Antibody Fv variants against a DUF2442 domain protein

The target was a bacterial DUF2442 domain-containing protein, possibly a single domain of it. The binding site lay across several strands and their neighboring loops.

Target sequence: MFYKIKNVNLLSEYNLLIEFQNNVKKIYDVKPLIEKYSSFKDLINIKGLFKQVKIDKGGYGISWNDNIDLSCNTLWNEGRLI

Starting Fv: VH: QVQLVQSGAEVKKPGASVKVSCKAFGYTFTSYLMHWVRQAPGQGLEWVGWIIIKVGYTNYAQKFQGRVTMTRDTSISTAYMELSRLRSDDTAVYYCARGLPGGSGMFSPGYWGQGTMVTVSS VL: DIQMTQSPSSVSASVGDRVTIACRASQSISNELNWYQQRPGKAPQLLIYAATNLQSGVPSRFSGSGSGTDFTLTINSLQPEDFATYYCQQSYYRLVTFGGGTKLEIK

Predicted structure:
């Protein structure tokens, strides 16, 4: 079971502050994905792209563009509770 | 260059409140956490709490719950710590410290201000 | 919460000596342990983050080791400016805890 995403905020060095609809807050570090997957490397290589993150319609994920996204389930399961 | 400049020394009576400011320079203020740490004369370091500047979320050490409030004004890149119902054992130097960049380090103090002496005496 | 125990509480050593300071966490904190130096009358300064990484500008004579619960700060070839108090610190569980400090006296 997972909760829809209510807010996403940018923190330093490709970290995201995620607030879920149940008011749980988690921090997710995108750097490991940037290092592992070529599509995620664009977040560093394309100026301004990281800042363009948006919550997907319905709250089931976040996206930077058509090629780079993260599911709500990934953010919930892998984010660090704060 | 990262720099944190704190407000000047304060002398307070027991029962009063004090509000210390910490103005940030040389980095994107909203991208980092701000910590507050105090040190009584001759004593070790004691963490008071942190604030996530971007959104204003706070986490305080249990000892200070109900007496401390941390805020910020992003328009002037300034963080604040207010401590109420002061006692003589609140006499200490109060430091602001910016969190380390990203990853696991963001919840650790990195770059420190010069400190603000708060003296609580009758 | 997590207690951080430093030992020794003080140490006296000569310029050129090698000094080791220990820090133990009451629970595993993985590698999320930092070391700070505080000279008298000054704000603390970060020396080592994530157990082993030197902060920018820190001399190579400083090194850190350990993981889990047992951590060590080593200072090789002590210099006069190393006279200070050293603190370990953890933030693994989103609450910050400092060790009690180790006062290093030169000579």
């Amino acid at each position: 079971m997972f909760y829809k995403i209510k807010n996403v905020n940018l923190l330093s060095e490709y970290n995201l502050l995620i607030e879920f609809q149940n008011n749980v807050k988690k921090i997710y570090d995108v750097k490991p994905l940037i290092e592992k997957y070529s599509s995620f490397k664009d977040l560093i290589n394309i100026k301004g792209l990281f800042k363009q993150v948006k919550i997907d319609k319905g709250g089931y994920g976040i996206s930077w563009n058509d090629n780079i996204d993260l599911s709500c389930n990934t953010l919930w399961n892998e984010g660090r509770l704060i | 260059q990262v720099q944190l400049v704190q407000s000047g020394a304060e002398v307070k009576k027991p029962g009063a409140s004090v509000k210390v400011s910490c103005k940030a320079f040389g980095y994107t203020f909203t991208s980092y956490l701000m910590h507050w740490v105090r040190q009584a004369p001759g004593q070790g370091l004691e963490w008071v709490g942190w604030i996530i500047i971007k959104v204003g979320y706070t986490n305080y050490a249990q000892k200070f719950q109900g007496r401390v409030t941390m805020t910020r004004d992003t328009s002037i890149s300034t963080a604040y710590m207010e401590l109420s119902r002061l006692r003589s054992d609140d006499t200490a130097v109060y430091y602001c410290a910016r969190g380390l960049p990203g990853g696991s380090g963001m919840f650790s103090p990195g770059y420190w201000g010069q400190g603000t002496m708060v003296t609580v005496s009758s | 919460d997590i207690q951080m125990t430093q030992s020794p509480s003080s140490v006296s050593a000569s310029v050129g000596d090698r000094v080791t300071i220990a820090c133990r966490a009451s629970q595993s904190i993985s590698n999320e342990l930092n070391w700070y130096q505080q000279r008298p009358g000054k704000a603390p300064q970060l020396l080592i983050y994530a157990a082993t990484n030197l902060q920018s500008g820190v001399p190579s004579r400083f090194s850190g080791s350990g993981s889990g619960t047992d951590f060590t700060l080593t200072i090789n070839s002590l210099q006069p400016e190393d006279f200070a108090t050293y603190y370990c610190q953890q933030s693994y569980y989103r609450l910050v805890t400092f060790g009690g400090g180790t006062k290093l006296e030169i000579k």

All structures and outcomes were computed, not measured, so the effects on binding are predictions that remain experimentally untested. Numbering is sequential along each chain shown. H: and L: mark the antibody's heavy and light chains, and target residues carry no prefix.

At the start, CDR-H1 met Ser12, and CDR-H2 lay against Asn9, Leu17 and Lys25. CDR-H3 covered Leu11, Ser12, Glu13, Asn15, Ile27 and Ile82, while the light chain reached Arg80 and Ile82. Each mutant was made from and compared with the best design so far, called the working design.

1. H:Pro101Asn with L:Arg94Phe scored about level with the starting design and was not kept. In CDR-H3, the asparagine rested against Glu13 as the proline had. In CDR-L3, the phenylalanine retained Ile82 and added Leu81. H:Trp50 also reached Ile82, but H:Met106 left Asn15 and H:Phe107 left Ile27, so gains and losses may have cancelled.

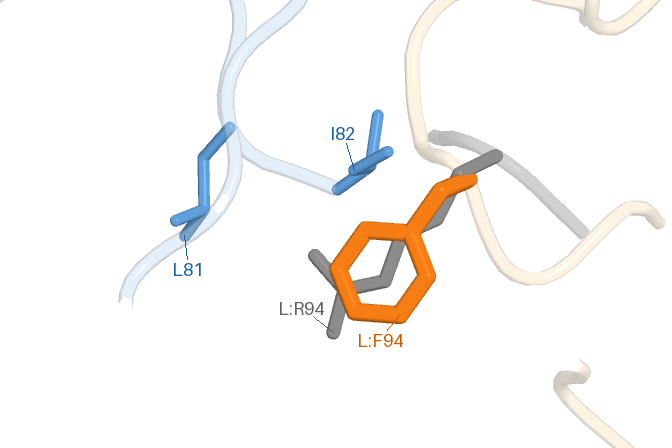
L:Arg94Phe beside Leu81 and Ile82, with the old side chain in gray, the new one in orange and target residues in blue. Only one of the repeated predictions is pictured each time, with dashes for its possible hydrogen bonds; only those that persist from model to model count as bonds in the text.

2. H:Phe107Tyr was computed to be unfavorable and was dropped. With its added hydroxyl, this CDR-H3 ring lay against Arg80 instead of Ile27 and Ile82. The H:Gly103 backbone gained hydrogen bonds to Asn15 and Arg80, but H:Met106 lost Leu11 and Asn15, and L:Arg94 lost Ile82. In this background, the new polar contacts apparently did not repay the lost hydrophobic packing.

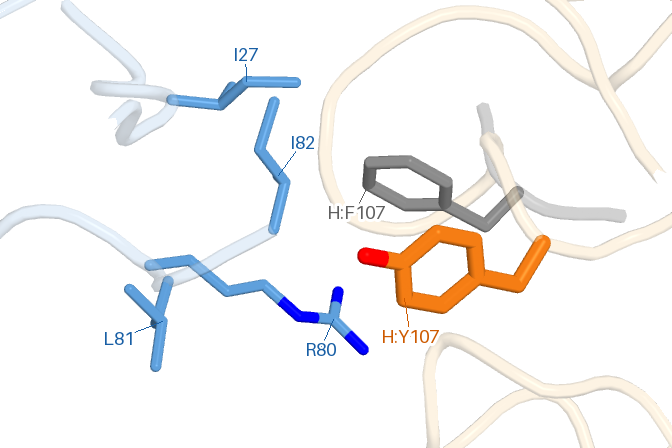
H:Phe107Tyr with Ile27, Arg80, Leu81 and Ile82.

3. With H:Pro101Arg and H:Ser104Asp, both in CDR-H3, computed binding went down, and the starting design stayed. The arginine kept the proline's contact with Glu13 and added a salt bridge to it. The aspartate, like the serine, only grazed Arg80, and H:Trp50 gained Ile82. These contacts did not explain the decline.

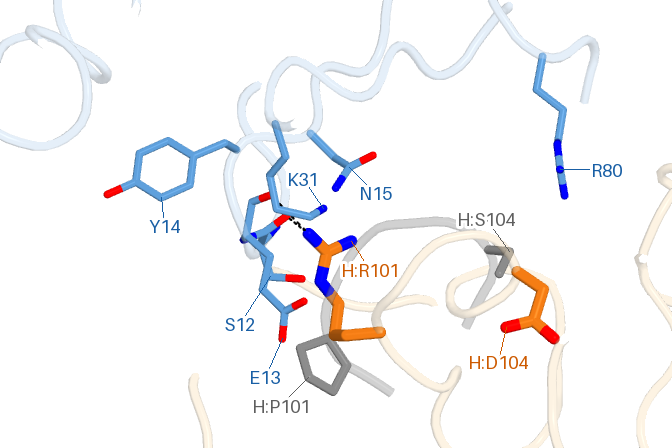
H:Pro101Arg and H:Ser104Asp among target residues including Ser12, Glu13, Asn15 and Arg80.

4. Pairing H:Ser104Asp with L:Glu32Gln left computed binding essentially unchanged, and neither was retained. H:Asp104 formed a salt bridge with Arg80, which the serine had hardly reached, while the neutral glutamine in CDR-L1 gave up the glutamate's bridge to it. H:Ile52 also slipped off Leu17. Arg80 had in effect exchanged acidic partners, which may account for the even result.

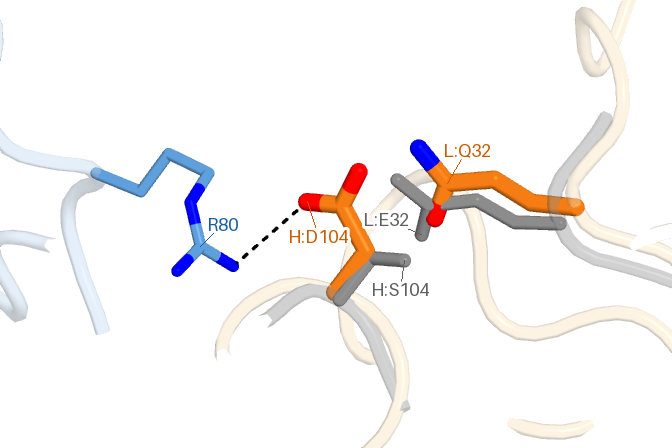
H:Ser104Asp and L:Glu32Gln around Arg80.

5. H:Lys54Val scored far above the starting design and became the working design. This CDR-H2 position lay against Asn9 before and after, and the H:Gly103 backbone gained a hydrogen bond to Asn15. A compact valine may fit against the strand without the cost of confining and desolvating a flexible, charged lysine. The contacts alone did not explain so large a gain.

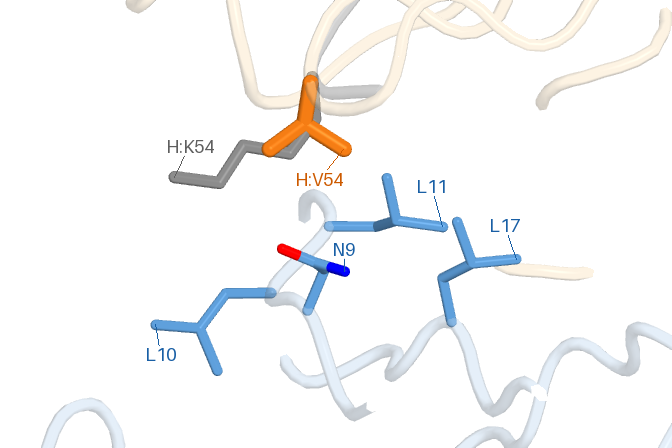
H:Lys54Val next to Asn9, Leu10, Leu11 and Leu17.

6. The CDR-H2 mutations H:Ile52Trp and H:Tyr57Trp were computed to be roughly neutral and were not adopted. H:Ile52 had only skimmed Leu11, Leu17 and Ile82, whereas tryptophan pressed against these and Ile27. H:Trp57 kept Lys25 and added Leu17, Glu19 and Ile82. H:Ser31 gained Leu11, but H:Met106 lost Asn15 and Ile27. The large rings may partly have taken over surface that was already covered.

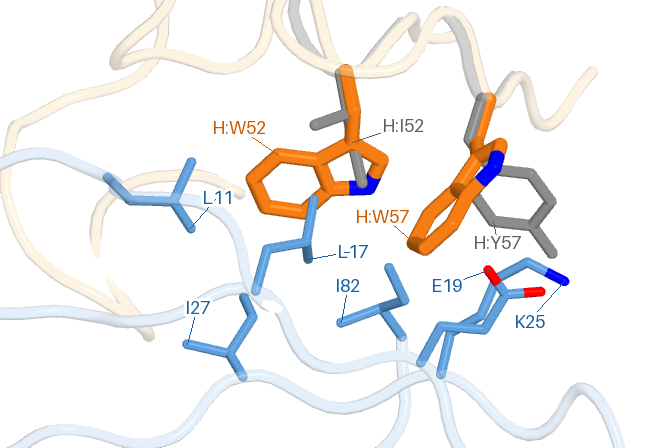
H:Ile52Trp and H:Tyr57Trp with Leu11, Leu17, Glu19, Lys25, Ile27 and Ile82.

7. After H:Thr30Ile and H:Gly102Thr, the modelled interface deteriorated, and both were discarded. In CDR-H1, H:Ile30 stayed at the fringe of Leu10 and Leu11. In CDR-H3, H:Thr102 leaned on Glu13 and gave up the glycine's backbone hydrogen bond to Ser12, which passed to H:Pro101. H:Tyr57 gained Leu17 and a hydrogen bond to Glu19, but H:Gly103 lost its bond to Asn15. A branched residue may have distorted the loop, though neither mutation was tested alone.

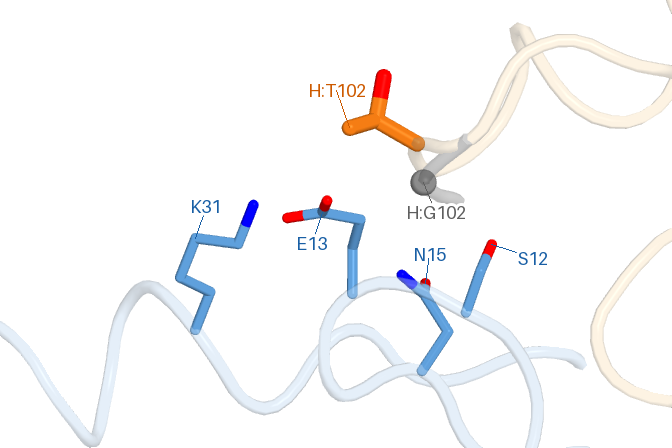
H:Gly102Thr near Ser12, Glu13, Asn15 and Lys31.

8. H:Ile52Leu with H:Phe107Tyr was computed to be favorable, and both joined the working design. The leucine settled on Leu17, which the isoleucine had only brushed. The tyrosine kept the ring's contact with Arg80 but released Ile27 and Ile82, while H:Met106 moved from Leu11 and Asn15 to Ile82. H:Ser31 gained Leu11, the H:Gly103 backbone bonded to Arg80, and L:Arg94 lost a hydrogen bond to the Ile82 backbone. Since tyrosine alone had been unfavorable in mutant 2, either its effect depended on the background or the leucine outweighed it.

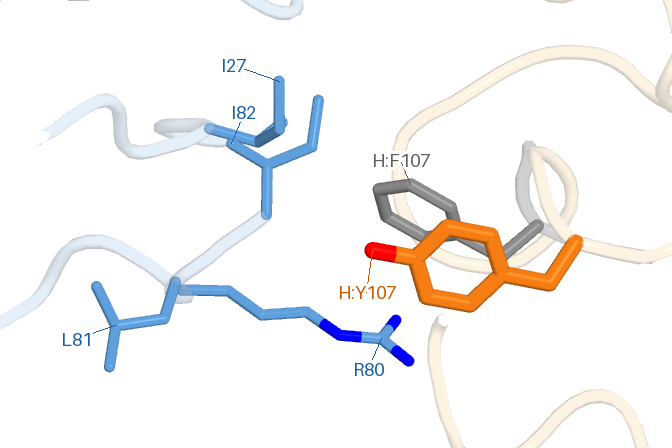
H:Phe107Tyr shown against Ile27, Arg80, Leu81 and Ile82.

9. H:Met106Trp scored far below the working design and was rejected. The methionine in CDR-H3 had spanned Ile27 and Ile82, whereas tryptophan touched Leu11 and Ile27. The H:Gly103 backbone bond to Asn15 also disappeared. The rigid, bulky indole probably could not fit where the flexible methionine had without disturbing the loop.

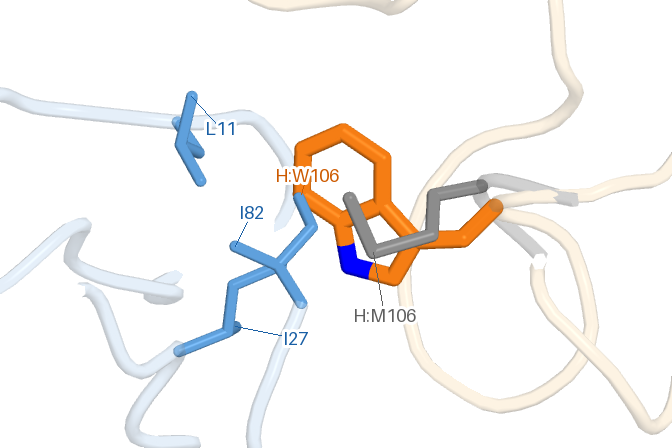
H:Met106Trp with Leu11, Ile27 and Ile82.

10. With H:Ser31Trp and H:Leu33Phe in CDR-H1, computed binding went up, and the pair was carried forward. The tryptophan preserved the serine's packing against Leu11 and Ser12 and its main-chain hydrogen bond with Ser12, and extended to Leu10. The phenylalanine reached Ile27, where leucine had made no lasting contact. H:Met106 shifted from Ile27 to Arg80, and H:Gly103 lost its bond to Arg80. Broader nonpolar coverage of the strands plausibly helped, though the two contributions were not separated.

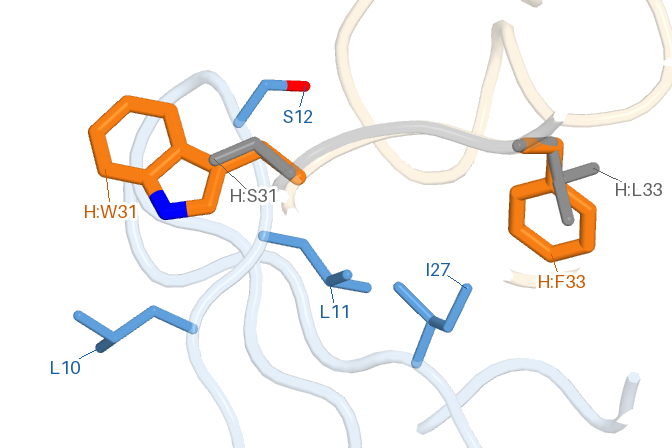
H:Ser31Trp and H:Leu33Phe beside Leu10, Leu11, Ser12 and Ile27.

11. H:Tyr57Arg with L:Ser91Thr was computed to be unfavorable and was set aside. The arginine kept the tyrosine's contact with Ile82 but not with Lys25, perhaps because like charges repel. In CDR-L3, threonine lost the serine's faint touch on Arg80. L:Arg94 gained packing and a hydrogen bond at Ile82, but H:Met106 left Arg80 and Ile82, and the L:Glu32 salt bridge broke. Either mutation could have been responsible.

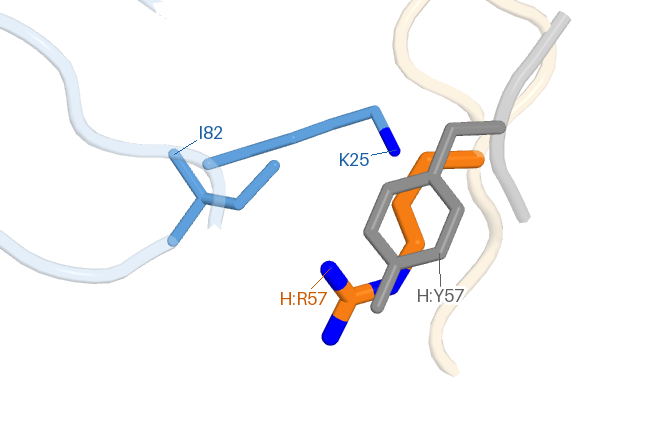
H:Tyr57Arg with Lys25 and Ile82.

12. H:Phe33Trp and H:Gly103Gln scored on a par with the working design, which stood. The tryptophan held Ile27 and added Leu11 and Ile82. In CDR-H3, glutamine traded the glycine's backbone bond to Asn15 for packing against Ile27 and Arg80, and H:Met106 regained Ile27. The extra packing may have merely offset the lost bond.

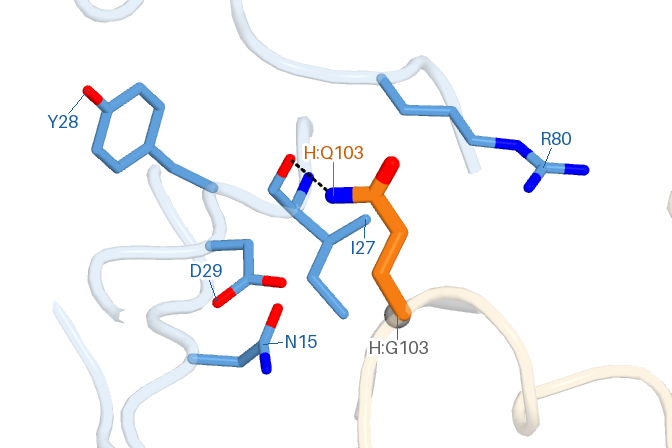
H:Gly103Gln amid Asn15, Ile27, Tyr28, Asp29 and Arg80.

13. With H:Gly103Ser and L:Glu32Asp, computed binding held steady, so neither was taken up. The serine kept the backbone bond to Asn15, added hydrogen bonds to Asn15 and Arg80, and touched Ile27. The aspartate, presumably too short, lost the glutamate's salt bridge to Arg80. The effects may have balanced, or both may have been small.

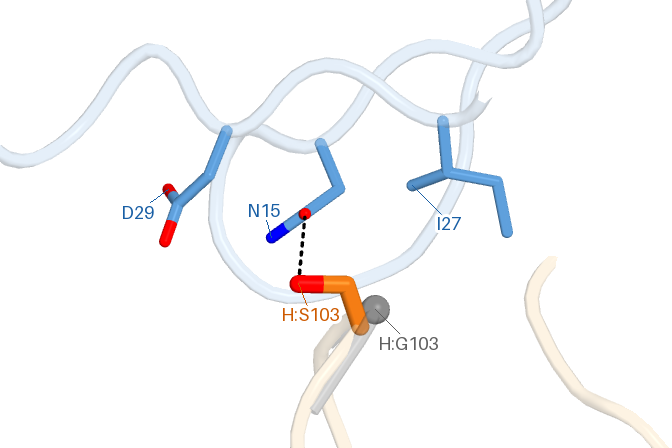
H:Gly103Ser near Asn15, Ile27 and Asp29.

14. On introducing H:Phe33His and L:Ser91Ile, the modelled interface deteriorated sharply, and the mutant was dropped. The smaller, more polar histidine lost Ile27, and the isoleucine lost the serine's marginal contact with Arg80. H:Met106 withdrew from Arg80 and Ile82 to Ile27, and the L:Glu32 salt bridge broke, although L:Arg94 engaged Ile82. The resemblance to mutant 11 suggested that a branched replacement for L:Ser91 disturbs the Arg80 region, but this was never isolated.

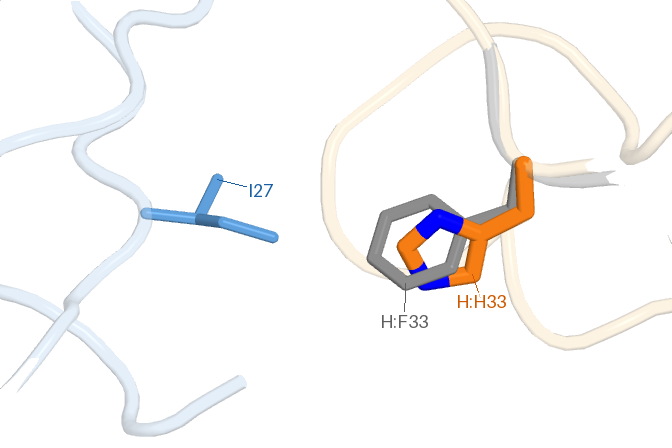
H:Phe33His beside Ile27.

15. H:Trp31Leu with H:Gly103Ala made no clear difference to computed binding and was not kept. Leucine reproduced the tryptophan's contacts with Leu10, Leu11 and Ser12, including the main-chain bond, so a smaller nonpolar side chain seemed sufficient. Alanine retained the glycine's bond to Asn15 and added a backbone bond to Arg80 and contact with Ile27.

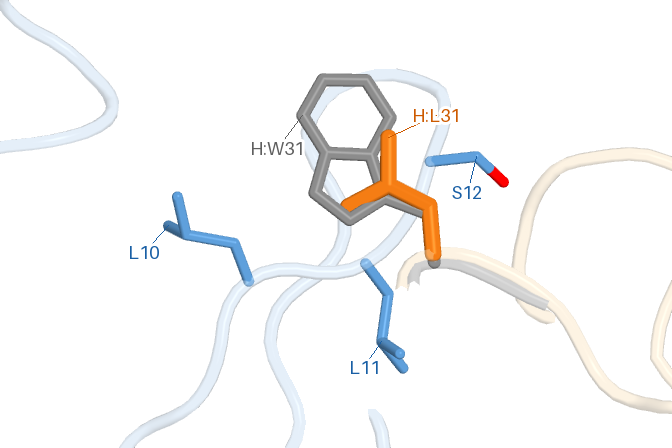
H:Trp31Leu alongside Leu10, Leu11 and Ser12.

16. H:Gly103Ile scored about the same as the working design and did not replace it. The backbone bond to Asn15 survived and the new side chain lay against Ile27 and Arg80, but L:Glu32 lost its salt bridge. The position evidently had room for bulk, perhaps at the expense of the light chain's access to Arg80.

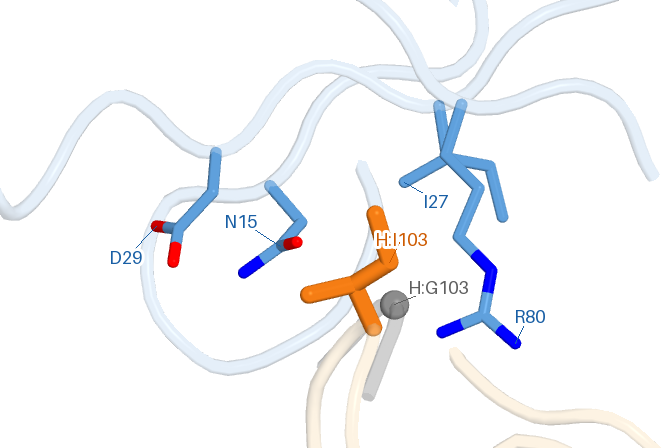
H:Gly103Ile with Asn15, Ile27, Asp29 and Arg80.

The best design was mutant 10, carrying H:Ser31Trp, H:Leu33Phe, H:Ile52Leu, H:Lys54Val and H:Phe107Tyr. Its computed binding was far above that of the start, and its interface was predicted with confidence.

Final Fv: VH: QVQLVQSGAEVKKPGASVKVSCKAFGYTFTWYFMHWVRQAPGQGLEWVGWILIVVGYTNYAQKFQGRVTMTRDTSISTAYMELSRLRSDDTAVYYCARGLPGGSGMYSPGYWGQGTMVTVSS VL: DIQMTQSPSSVSASVGDRVTIACRASQSISNELNWYQQRPGKAPQLLIYAATNLQSGVPSRFSGSGSGTDFTLTINSLQPEDFATYYCQQSYYRLVTFGGGTKLEIK

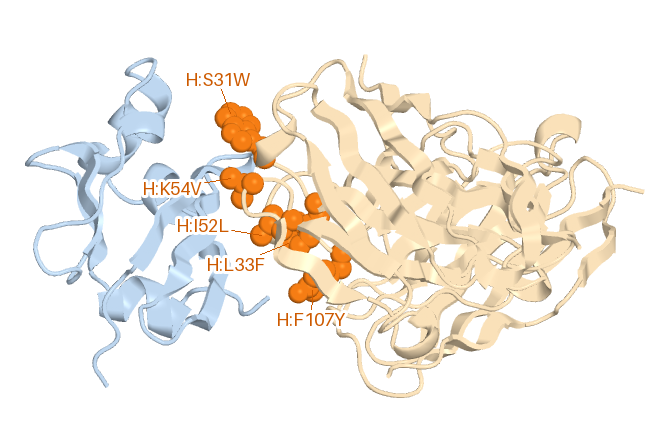
The whole final complex, with the target in pale blue, the binder in pale orange and side chains that differ from the start as orange spheres.

The predictions favored nonpolar coverage of the target's strands, with polar contacts around the edges. The clearest single preference was compact valine over lysine at H:54, against Asn9. Leu17 was covered by H:Leu52 and H:Val55, and Lys25 and Ile82 by an aromatic ring at H:57. Tryptophan or leucine at H:31 suited Leu10 and Leu11, and phenylalanine or tryptophan at H:33 suited Ile27, although this evidence came from paired mutations.

In CDR-H3, the favored design had a flexible methionine at H:106 against Arg80 and Ile82, and a glycine at H:102 whose backbone bonded to Ser12. H:103, by Asn15, accepted varied side chains without clear gain. Arg80 paired with L:Glu32, though some mutants with other contacts to Arg80 lost that bridge at no net computed cost.

The predictions argued against tryptophan at H:106. Less directly, they disfavored histidine at H:33, arginine at H:57 or H:101, threonine at H:102 and branched residues at L:91. Extra bulk or an additional salt bridge did not reliably raise computed binding.